# Substitutions in a nanobody designed against YhbY

The target was the ribosome assembly RNA-binding protein YhbY.

Target sequence: MKLIAKQRQFLKGLGHSLKPVIQVGKDGLSESVLSSISKALDDHELIKINVLETADLDRKIAPQLLASAVNAEVVQTLGRKILLFRRNKKKPKIQLPDTPELKDTREK

Starting nanobody, numbered sequentially along the chain: QVQLQESGGGLVQAGGSLRLSCAASGNTSGIIFMGWYRQAPGKEREFVAGIVREVPLYADSVKGRFTISRDNAKNTVYLQMNSLKPEDTAVYYCAASLLTGLRTYWGQGTQVTVSS

Predicted starting complex, target first:
Amino acid sequence: MKLIAKQRQFLKGLGHSLKPVIQVGKDGLSESVLSSISKALDDHELIKINVLETADLDRKIAPQLLASAVNAEVVQTLGRKILLFRRNKKKPKIQLPDTPELKDTREK
Amino acid sequence: QVQLQESGGGLVQAGGSLRLSCAASGNTSGIIFMGWYRQAPGKEREFVAGIVREVPLYADSVKGRFTISRDNAKNTVYLQMNSLKPEDTAVYYCAASLLTGLRTYWGQGTQVTVSS
């Protein structure tokens, strides 16, 4: 799912107060870590992850690696904290702003 | 097993251009990242540019001068290096990472020398 700028900014605001739900440490992006991240995304849609220095992940690519590995979007990166979003199509949790398809606009 | 074969390094004058190529062979279906690192004498290896699936990433020092691209049919990544500076002089290493296990494969390195 590709986020537009307005949705991204909204999610950044929601994510500001979130605590990291998963720490990525020396095990890196193992199958169990990725499964935990995917489950957290199913449960919450928007999660914050802390990538510890011990993870031995290149900081320049780690956010995109994580996002791509779990089919999520990177909403924000701040230091070692990464805010990820993945919509749960079956049970949506977060109402994103902007429902643009209505646009002949003058409907009631 | 993934093997990486690099080409395109050489000597060029400042302001010039080079294009590096890296072809991956072997069991390539699990590759999530392909890209380039470089190491200058006396310095640590540093990230230059790469692609995670379809998303290009660049080090700040090369943005606007270098362009990463990928030919999926050939499992090959290219680094177009323009406006080269003497500080770009380094051995450039191709790297590829698999999705699971975080196994990273490295090429042998190709020397890029930029003279002023």
């Amino acid at each position: 799912m590709k986020l537009i700028a307005k949705q991204r900014q909204f999610l950044k605001g929601l994510g500001h107060s979130l605590k990291p739900v998963i720490q990525v440490g020396k095990d890196g992006l193992s199958e169990s870590v990725l499964s935990s991240i995917s489950k957290a995304l199913d449960d919450h849609e928007l999660i914050k992850i802390n990538v510890l220095e011990t993870a031995d992940l290149d900081r320049k690519i780690a956010p995109q690696l994580l996002a791509s590995a779990v089919n999520a979007e990177v909403v924000q990166t701040l230091g070692r904290k990464i805010l990820l979003f993945r919509r749960n199509k079956k049970k949506p949790k977060i109402q994103l702003p902007d429902t643009p398809e209505l646009k002949d606009t003058r409907e009631k | 097993q993934v093997q990486l074969q690099e080409s395109g390094g050489g000597l060029v004058q400042a302001g010039g251009s080079l294009r590096l190529s890296c072809a991956a062979s072997g069991n390539t279906s699990g590759i999530i990242f392909m890209g380039w690192y470089r190491q200058a004498p006396g310095k640590e290896r540093e990230f230059v540019a790469g692609i995670v699936r379809e998303v290009p990433l660049y080090a700040d020092s090369v943005k606007g001068r270098f362009t990463i691209s990928r030919d999926n049919a050939k499992n090959t990544v290219y680094l177009q290096m323009n406006s080269l500076k003497p500080e770009d002089t380094a051995v450039y290493y191709c790297a590829a990472s698999l999705l699971t296990g975080l196994r990273t494969y490295w090429g042998q390195g190709t020397q890029v020398t930029v003279s002023s």

Every structure and binding outcome here was predicted by computation rather than measured.

## Trial 1: T100Y+L102P

T100Y+L102P outperformed the starting design in predicted binding. Both substitutions lay in the binder's CDR3 loop. Threonine had only grazed target E31, whereas the larger tyrosine rested against E31 and L34. Proline, meanwhile, gave up leucine's contacts with target G28 and L57. The tyrosine's gain may have outweighed that loss. We carried both forward in the incumbent, our best design so far.

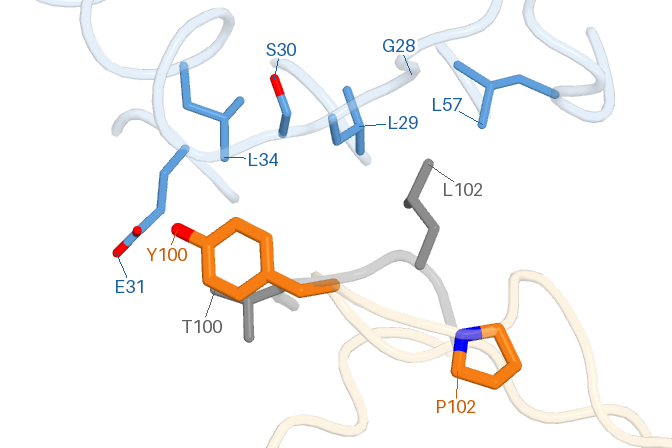
T100Y+L102P near target G28, L29, S30, E31, L34 and L57, with old side chains gray, new ones orange and target residues blue. The close-ups each come from a single predicted structure, whose polar contacts are dashed; the discussion ignores those that don't recur across predictions.

## Trial 2: F33Q

F33Q yielded a binder predicted to grip the target far less firmly than the incumbent. This CDR1 position touched target I61 both before and after. Presumably a flexible, polar glutamine made a poorer partner for isoleucine than a broad hydrophobic ring did. We kept F33.

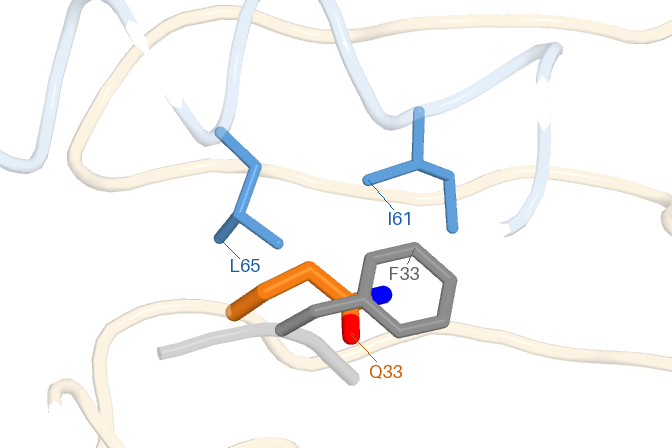
F33Q beside target I61 and L65.

## Trial 3: I32Y+L57Y

In the predictions, I32Y+L57Y appeared to compromise binding severely. Binder I32, in CDR1, had leaned on target L65 and A69, and binder L57, in CDR2, on target I61 and Q64. The variant could not be placed reliably on the target. The tyrosines may have crowded this helical surface, but we could not blame either individually, and kept neither.

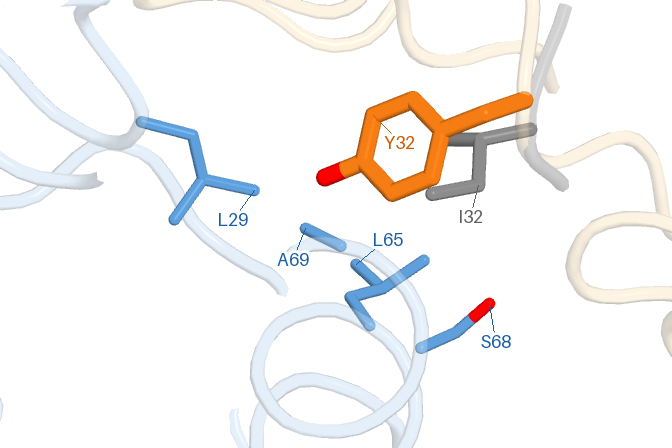
I32Y with target L29, L65, S68 and A69.

## Trial 4: V52G+L99I

The effect of V52G+L99I on computed binding was strongly detrimental. Binder V52, in CDR2, had sat against target Q64 and L65, and binder L99, in CDR3, against target A69. Glycine removed one side chain, and isoleucine moved the other's branch toward the backbone. Either could have spoiled the fit, but the modelled complex was too uncertain to tell. The incumbent stood.

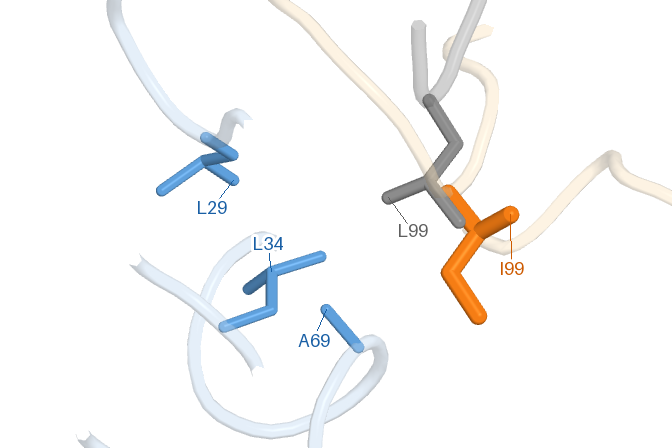
L99I with target L29, L34 and A69.

## Trial 5: V55A

Predicted engagement of the target waned with V55A. In CDR2, alanine still reached target Q64, as valine had, so no lost partner explained the result. Perhaps the smaller side chain covered less of the glutamine. We stayed with valine.

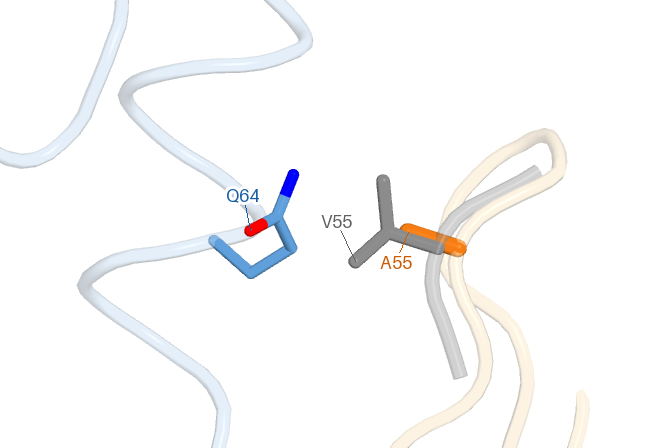
V55A beside target Q64.

## Trial 6: S97Y

Set against the incumbent, S97Y came out ahead in modelled binding. Serine at this CDR3 position had made no lasting contact, but tyrosine reached target L29, L57 and L65. Those leucines offered the kind of hydrophobic patch that suits an aromatic ring. Nearby, binder Y100 gained a backbone-to-backbone hydrogen bond with target L29, suggesting that filling the patch also helped seat the loop. S97Y joined the incumbent.

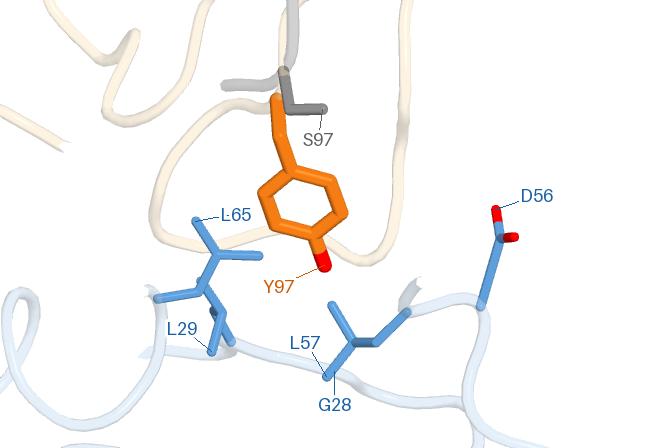
S97Y among target G28, L29, D56, L57 and L65.

## Trial 7: I32V+V55F

I32V+V55F gave a binder expected to hold the target less firmly. In the incumbent, binder I32 spanned target L65, S68 and A69; valine, one carbon smaller, retained only L65. Phenylalanine at binder position 55 kept the contact with target Q64. The shorter reach at 32 was a plausible cause, although the pairing left that open. We set this variant aside.

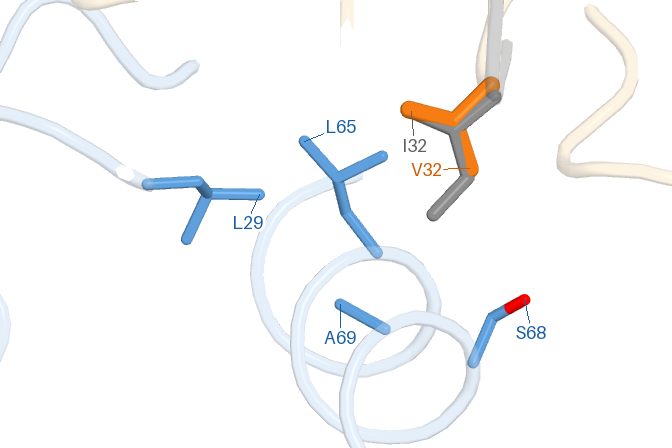
I32V with target L29, L65, S68 and A69.

## Trial 8: V55E+Y97G

According to the models, V55E+Y97G appeared to weaken binding greatly. Glycine abandoned target L29, L57 and L65, and the backbone hydrogen bond between binder Y100 and target L29 vanished too, undoing the gains of trial 6. Glutamate still touched target Q64, though its charge may have carried a separate cost. Neither substitution was kept.

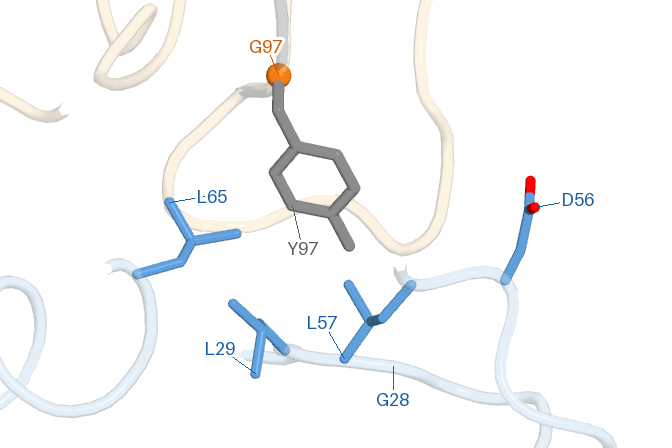
Y97G among target G28, L29, D56, L57 and L65.

## Trial 9: Y100T

The predicted effect of Y100T on binding was detrimental. Restoring the original threonine removed both the packing against target E31 and L34 and the backbone hydrogen bond with target L29. This reversion isolated the tyrosine's value, which trial 1 could not do. Since threonine has the same backbone groups, the ring probably helped hold them in bonding position. Y100 stayed.

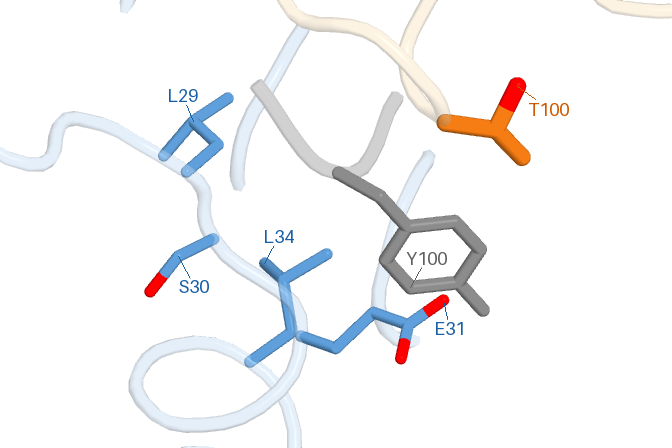
Y100T near target L29, S30, E31 and L34.

## Trial 10: F33W+Y100T

Modelled engagement by the F33W+Y100T variant waned sharply. Binder position 100 again lost its contacts, while tryptophan touched target L65 as well as I61. Elsewhere, target S68 traded binder I32 for V52, and binder L99 left target A69. Because the drop exceeded that of Y100T alone, the bulkier ring likely disturbed its neighbors despite its extra reach. We discarded the pair.

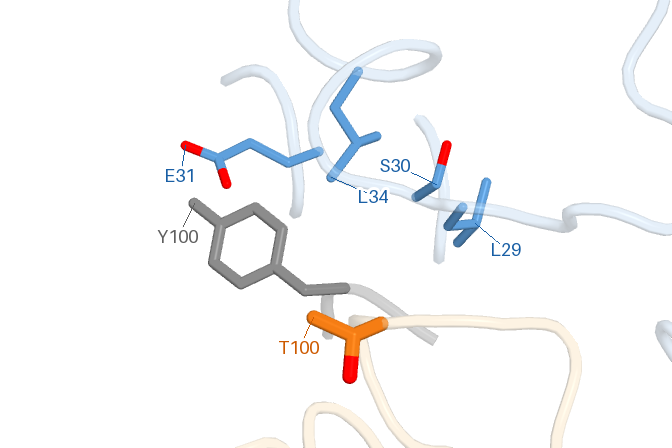
Y100T with target L29, S30, E31 and L34.

## Trial 11: V55F+P102T

V55F+P102T outperformed the incumbent in predicted binding and replaced it. Neither position changed partners: binder 55 stayed on target Q64, and binder 102 on target D27, which the proline had by then come to touch. What was new was a hydrogen bond from the backbone of binder T104 to target D56.

Removing proline's constraint may have let CDR3 settle, or phenylalanine may have covered the glutamine better. V55F had also appeared in the unsuccessful trial 7, but never alone, so the credit remained shared.

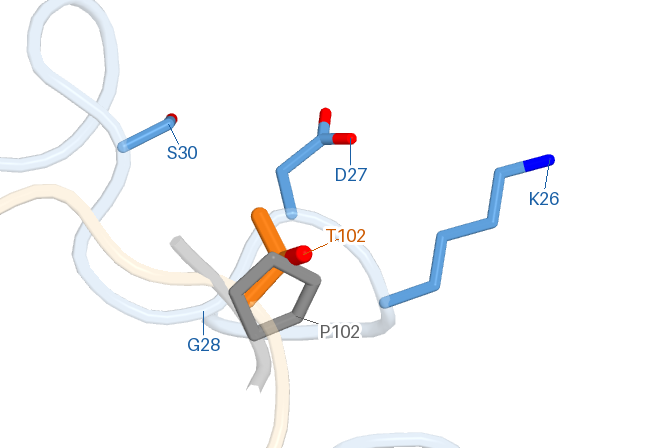
P102T near target K26, D27, G28 and S30.

## Trial 12: T102S

T102S yielded a binder predicted to grip about as firmly as the incumbent. Serine lay against target D27 just as threonine had, suggesting that threonine's extra methyl group mattered little beside this acidic loop residue. With no clear gain, we retained T102.

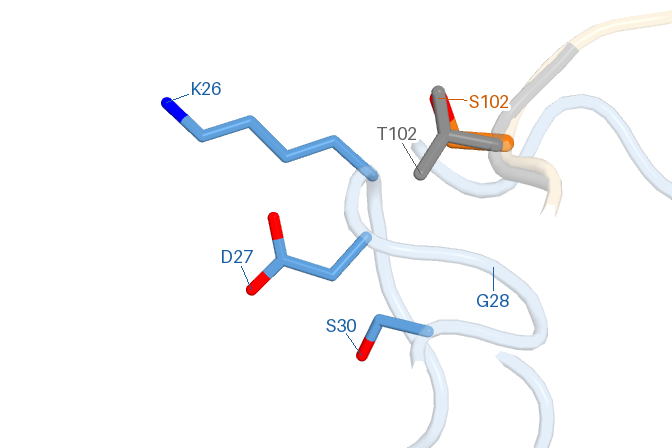
T102S near target K26, D27, G28 and S30.

## Trial 13: L99A+Y100F

L99A+Y100F appeared to compromise computed binding. Alanine lost leucine's contact with target A69 and only brushed target L29. Phenylalanine preserved the packing on target E31 and L34 and the backbone bond to L29, while binder T104 gained a hydrogen bond to the backbone of target D56. The missing leucine looked the likelier cause, though tyrosine's hydroxyl might also have mattered. The incumbent stood.

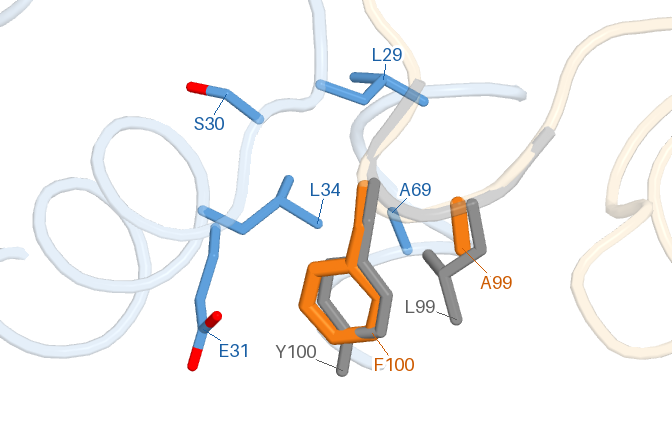
L99A+Y100F with target L29, S30, E31, L34 and A69.

## Trial 14: V52T+R53F

The effect of V52T+R53F on predicted binding was highly unfavorable. In CDR2, threonine kept valine's contact with target L65, lost Q64 and formed a hydrogen bond to S68. Phenylalanine still lay against target S68 but could not reproduce arginine's hydrogen bond to its backbone. The new bond apparently did not repay those losses, and we took neither substitution.

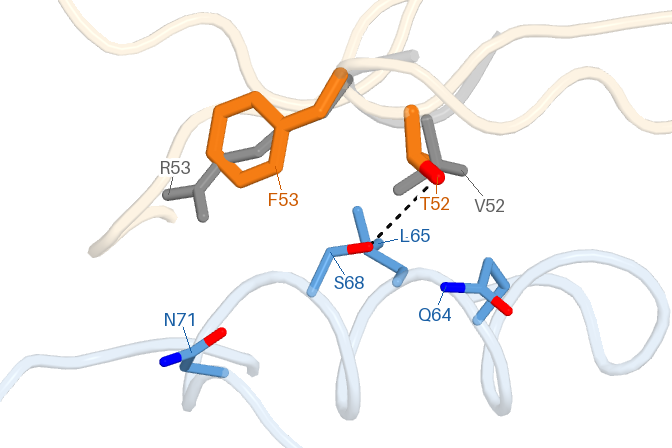
V52T+R53F with target Q64, L65, S68 and N71.

## Trial 15: Y97W

Computed engagement of the target declined with Y97W. Tryptophan touched target L29, L57 and L65, as tyrosine had, and added D56, so the contacts alone did not explain the decline. The larger ring may simply have fitted the leucine patch less comfortably. We kept Y97.

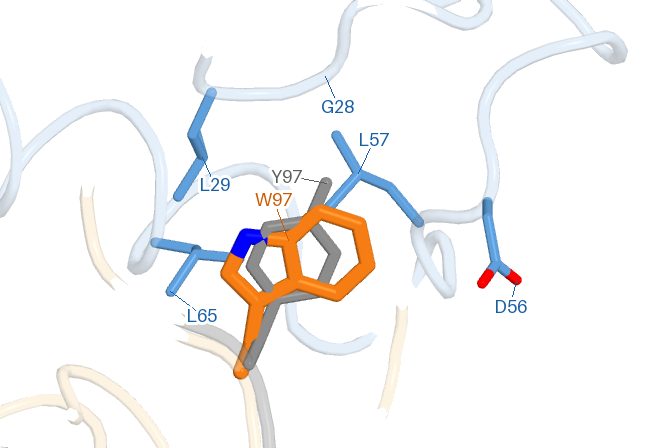
Y97W among target G28, L29, D56, L57 and L65.

## Trial 16: G101T

G101T underperformed the incumbent in modelled binding. This CDR3 glycine had made a backbone-to-backbone hydrogen bond with target L29. Threonine merely skimmed target L29 and S30, and the backbone bond from binder T104 to target D56 disappeared as well. The loop probably relied on glycine's small size or conformational freedom to approach so closely. G101 stayed.

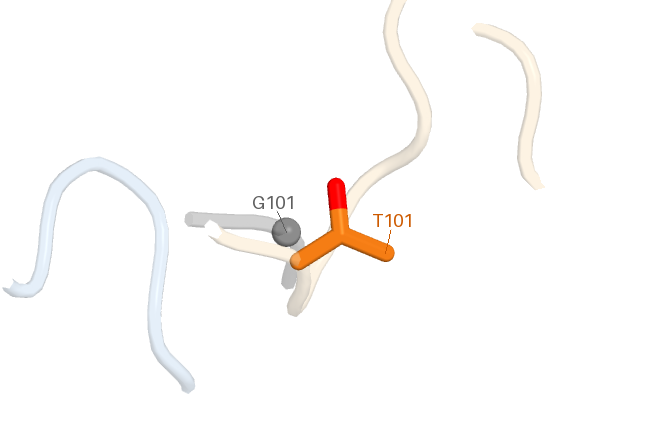
G101T, with no target residue near enough to be drawn.

## Trial 17: V52I+G101S

V52I+G101S produced a binder expected to grip far less firmly. Even the small serine lost the backbone bond to target L29 and only grazed L29 and S30, again suggesting a need for glycine. Isoleucine kept valine's contacts with target Q64 and L65, but neighboring binder R53 stopped packing against target S68. Both substitutions may have contributed, and neither was adopted.

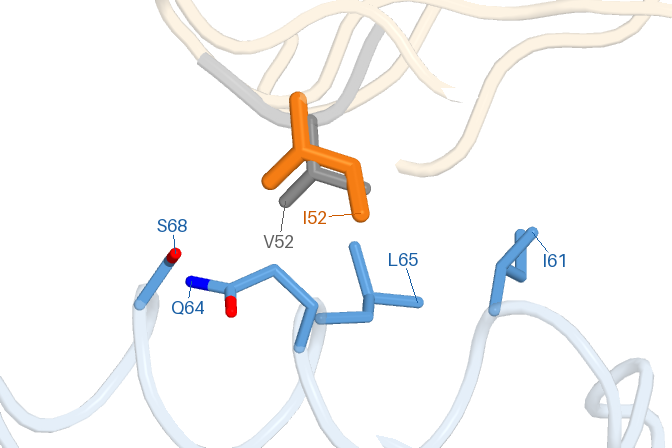
V52I with target I61, Q64, L65 and S68.

## The final design and what the predictions favored

The best design overall came from trial 11 and carried V55F+S97Y+T100Y+L102T relative to the start. Its predicted binding was far better than the starting nanobody's, and its interface was modelled with confidence.

Final sequence: QVQLQESGGGLVQAGGSLRLSCAASGNTSGIIFMGWYRQAPGKEREFVAGIVREFPLYADSVKGRFTISRDNAKNTVYLQMNSLKPEDTAVYYCAAYLLYGTRTYWGQGTQVTVSS

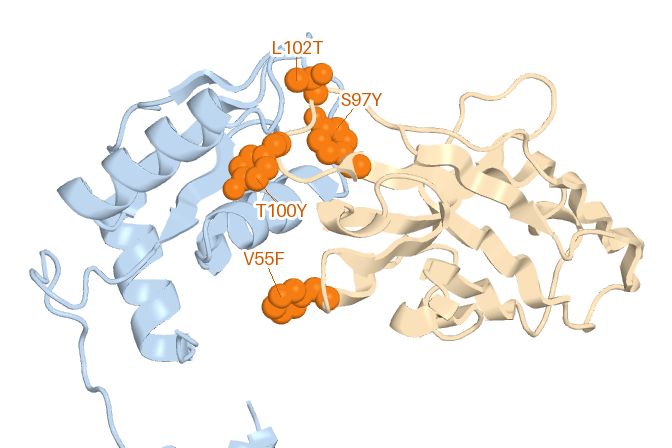
The whole final complex, with the target pale blue, the binder pale orange and side chains that differ from the start as orange spheres.

So what did this target want? Along its helical surface from I61 to A69, the predictions favored closely sized hydrophobic side chains, supplied by binder I32, F33, V52, F55, L57 and L99, with binder R53 bonding to the backbone of target S68. In the binder's framework, Y37 bonded to target D58 and F47 rested on target K60 and I61, though neither was varied.

In the binder's CDR3, they favored tyrosine at 97 on the target's leucine patch, an aromatic ring at 100 against target E31 and L34, and glycine at 101, with the backbones of 100 and 101 bonded to target L29. Threonine and serine served about equally at 102, beside target D27.

The predictions argued against glutamine at binder position 33, alanine at 55, threonine at 100, a side chain at 101, and tryptophan at 97 and probably 33. Paired substitutions also cautioned, less conclusively, against altering binder 32, 52, 53, 57 or 99. Overall, they favored covering the target's hydrophobic patches without crowding them, while leaving CDR3 free to make its backbone hydrogen bonds.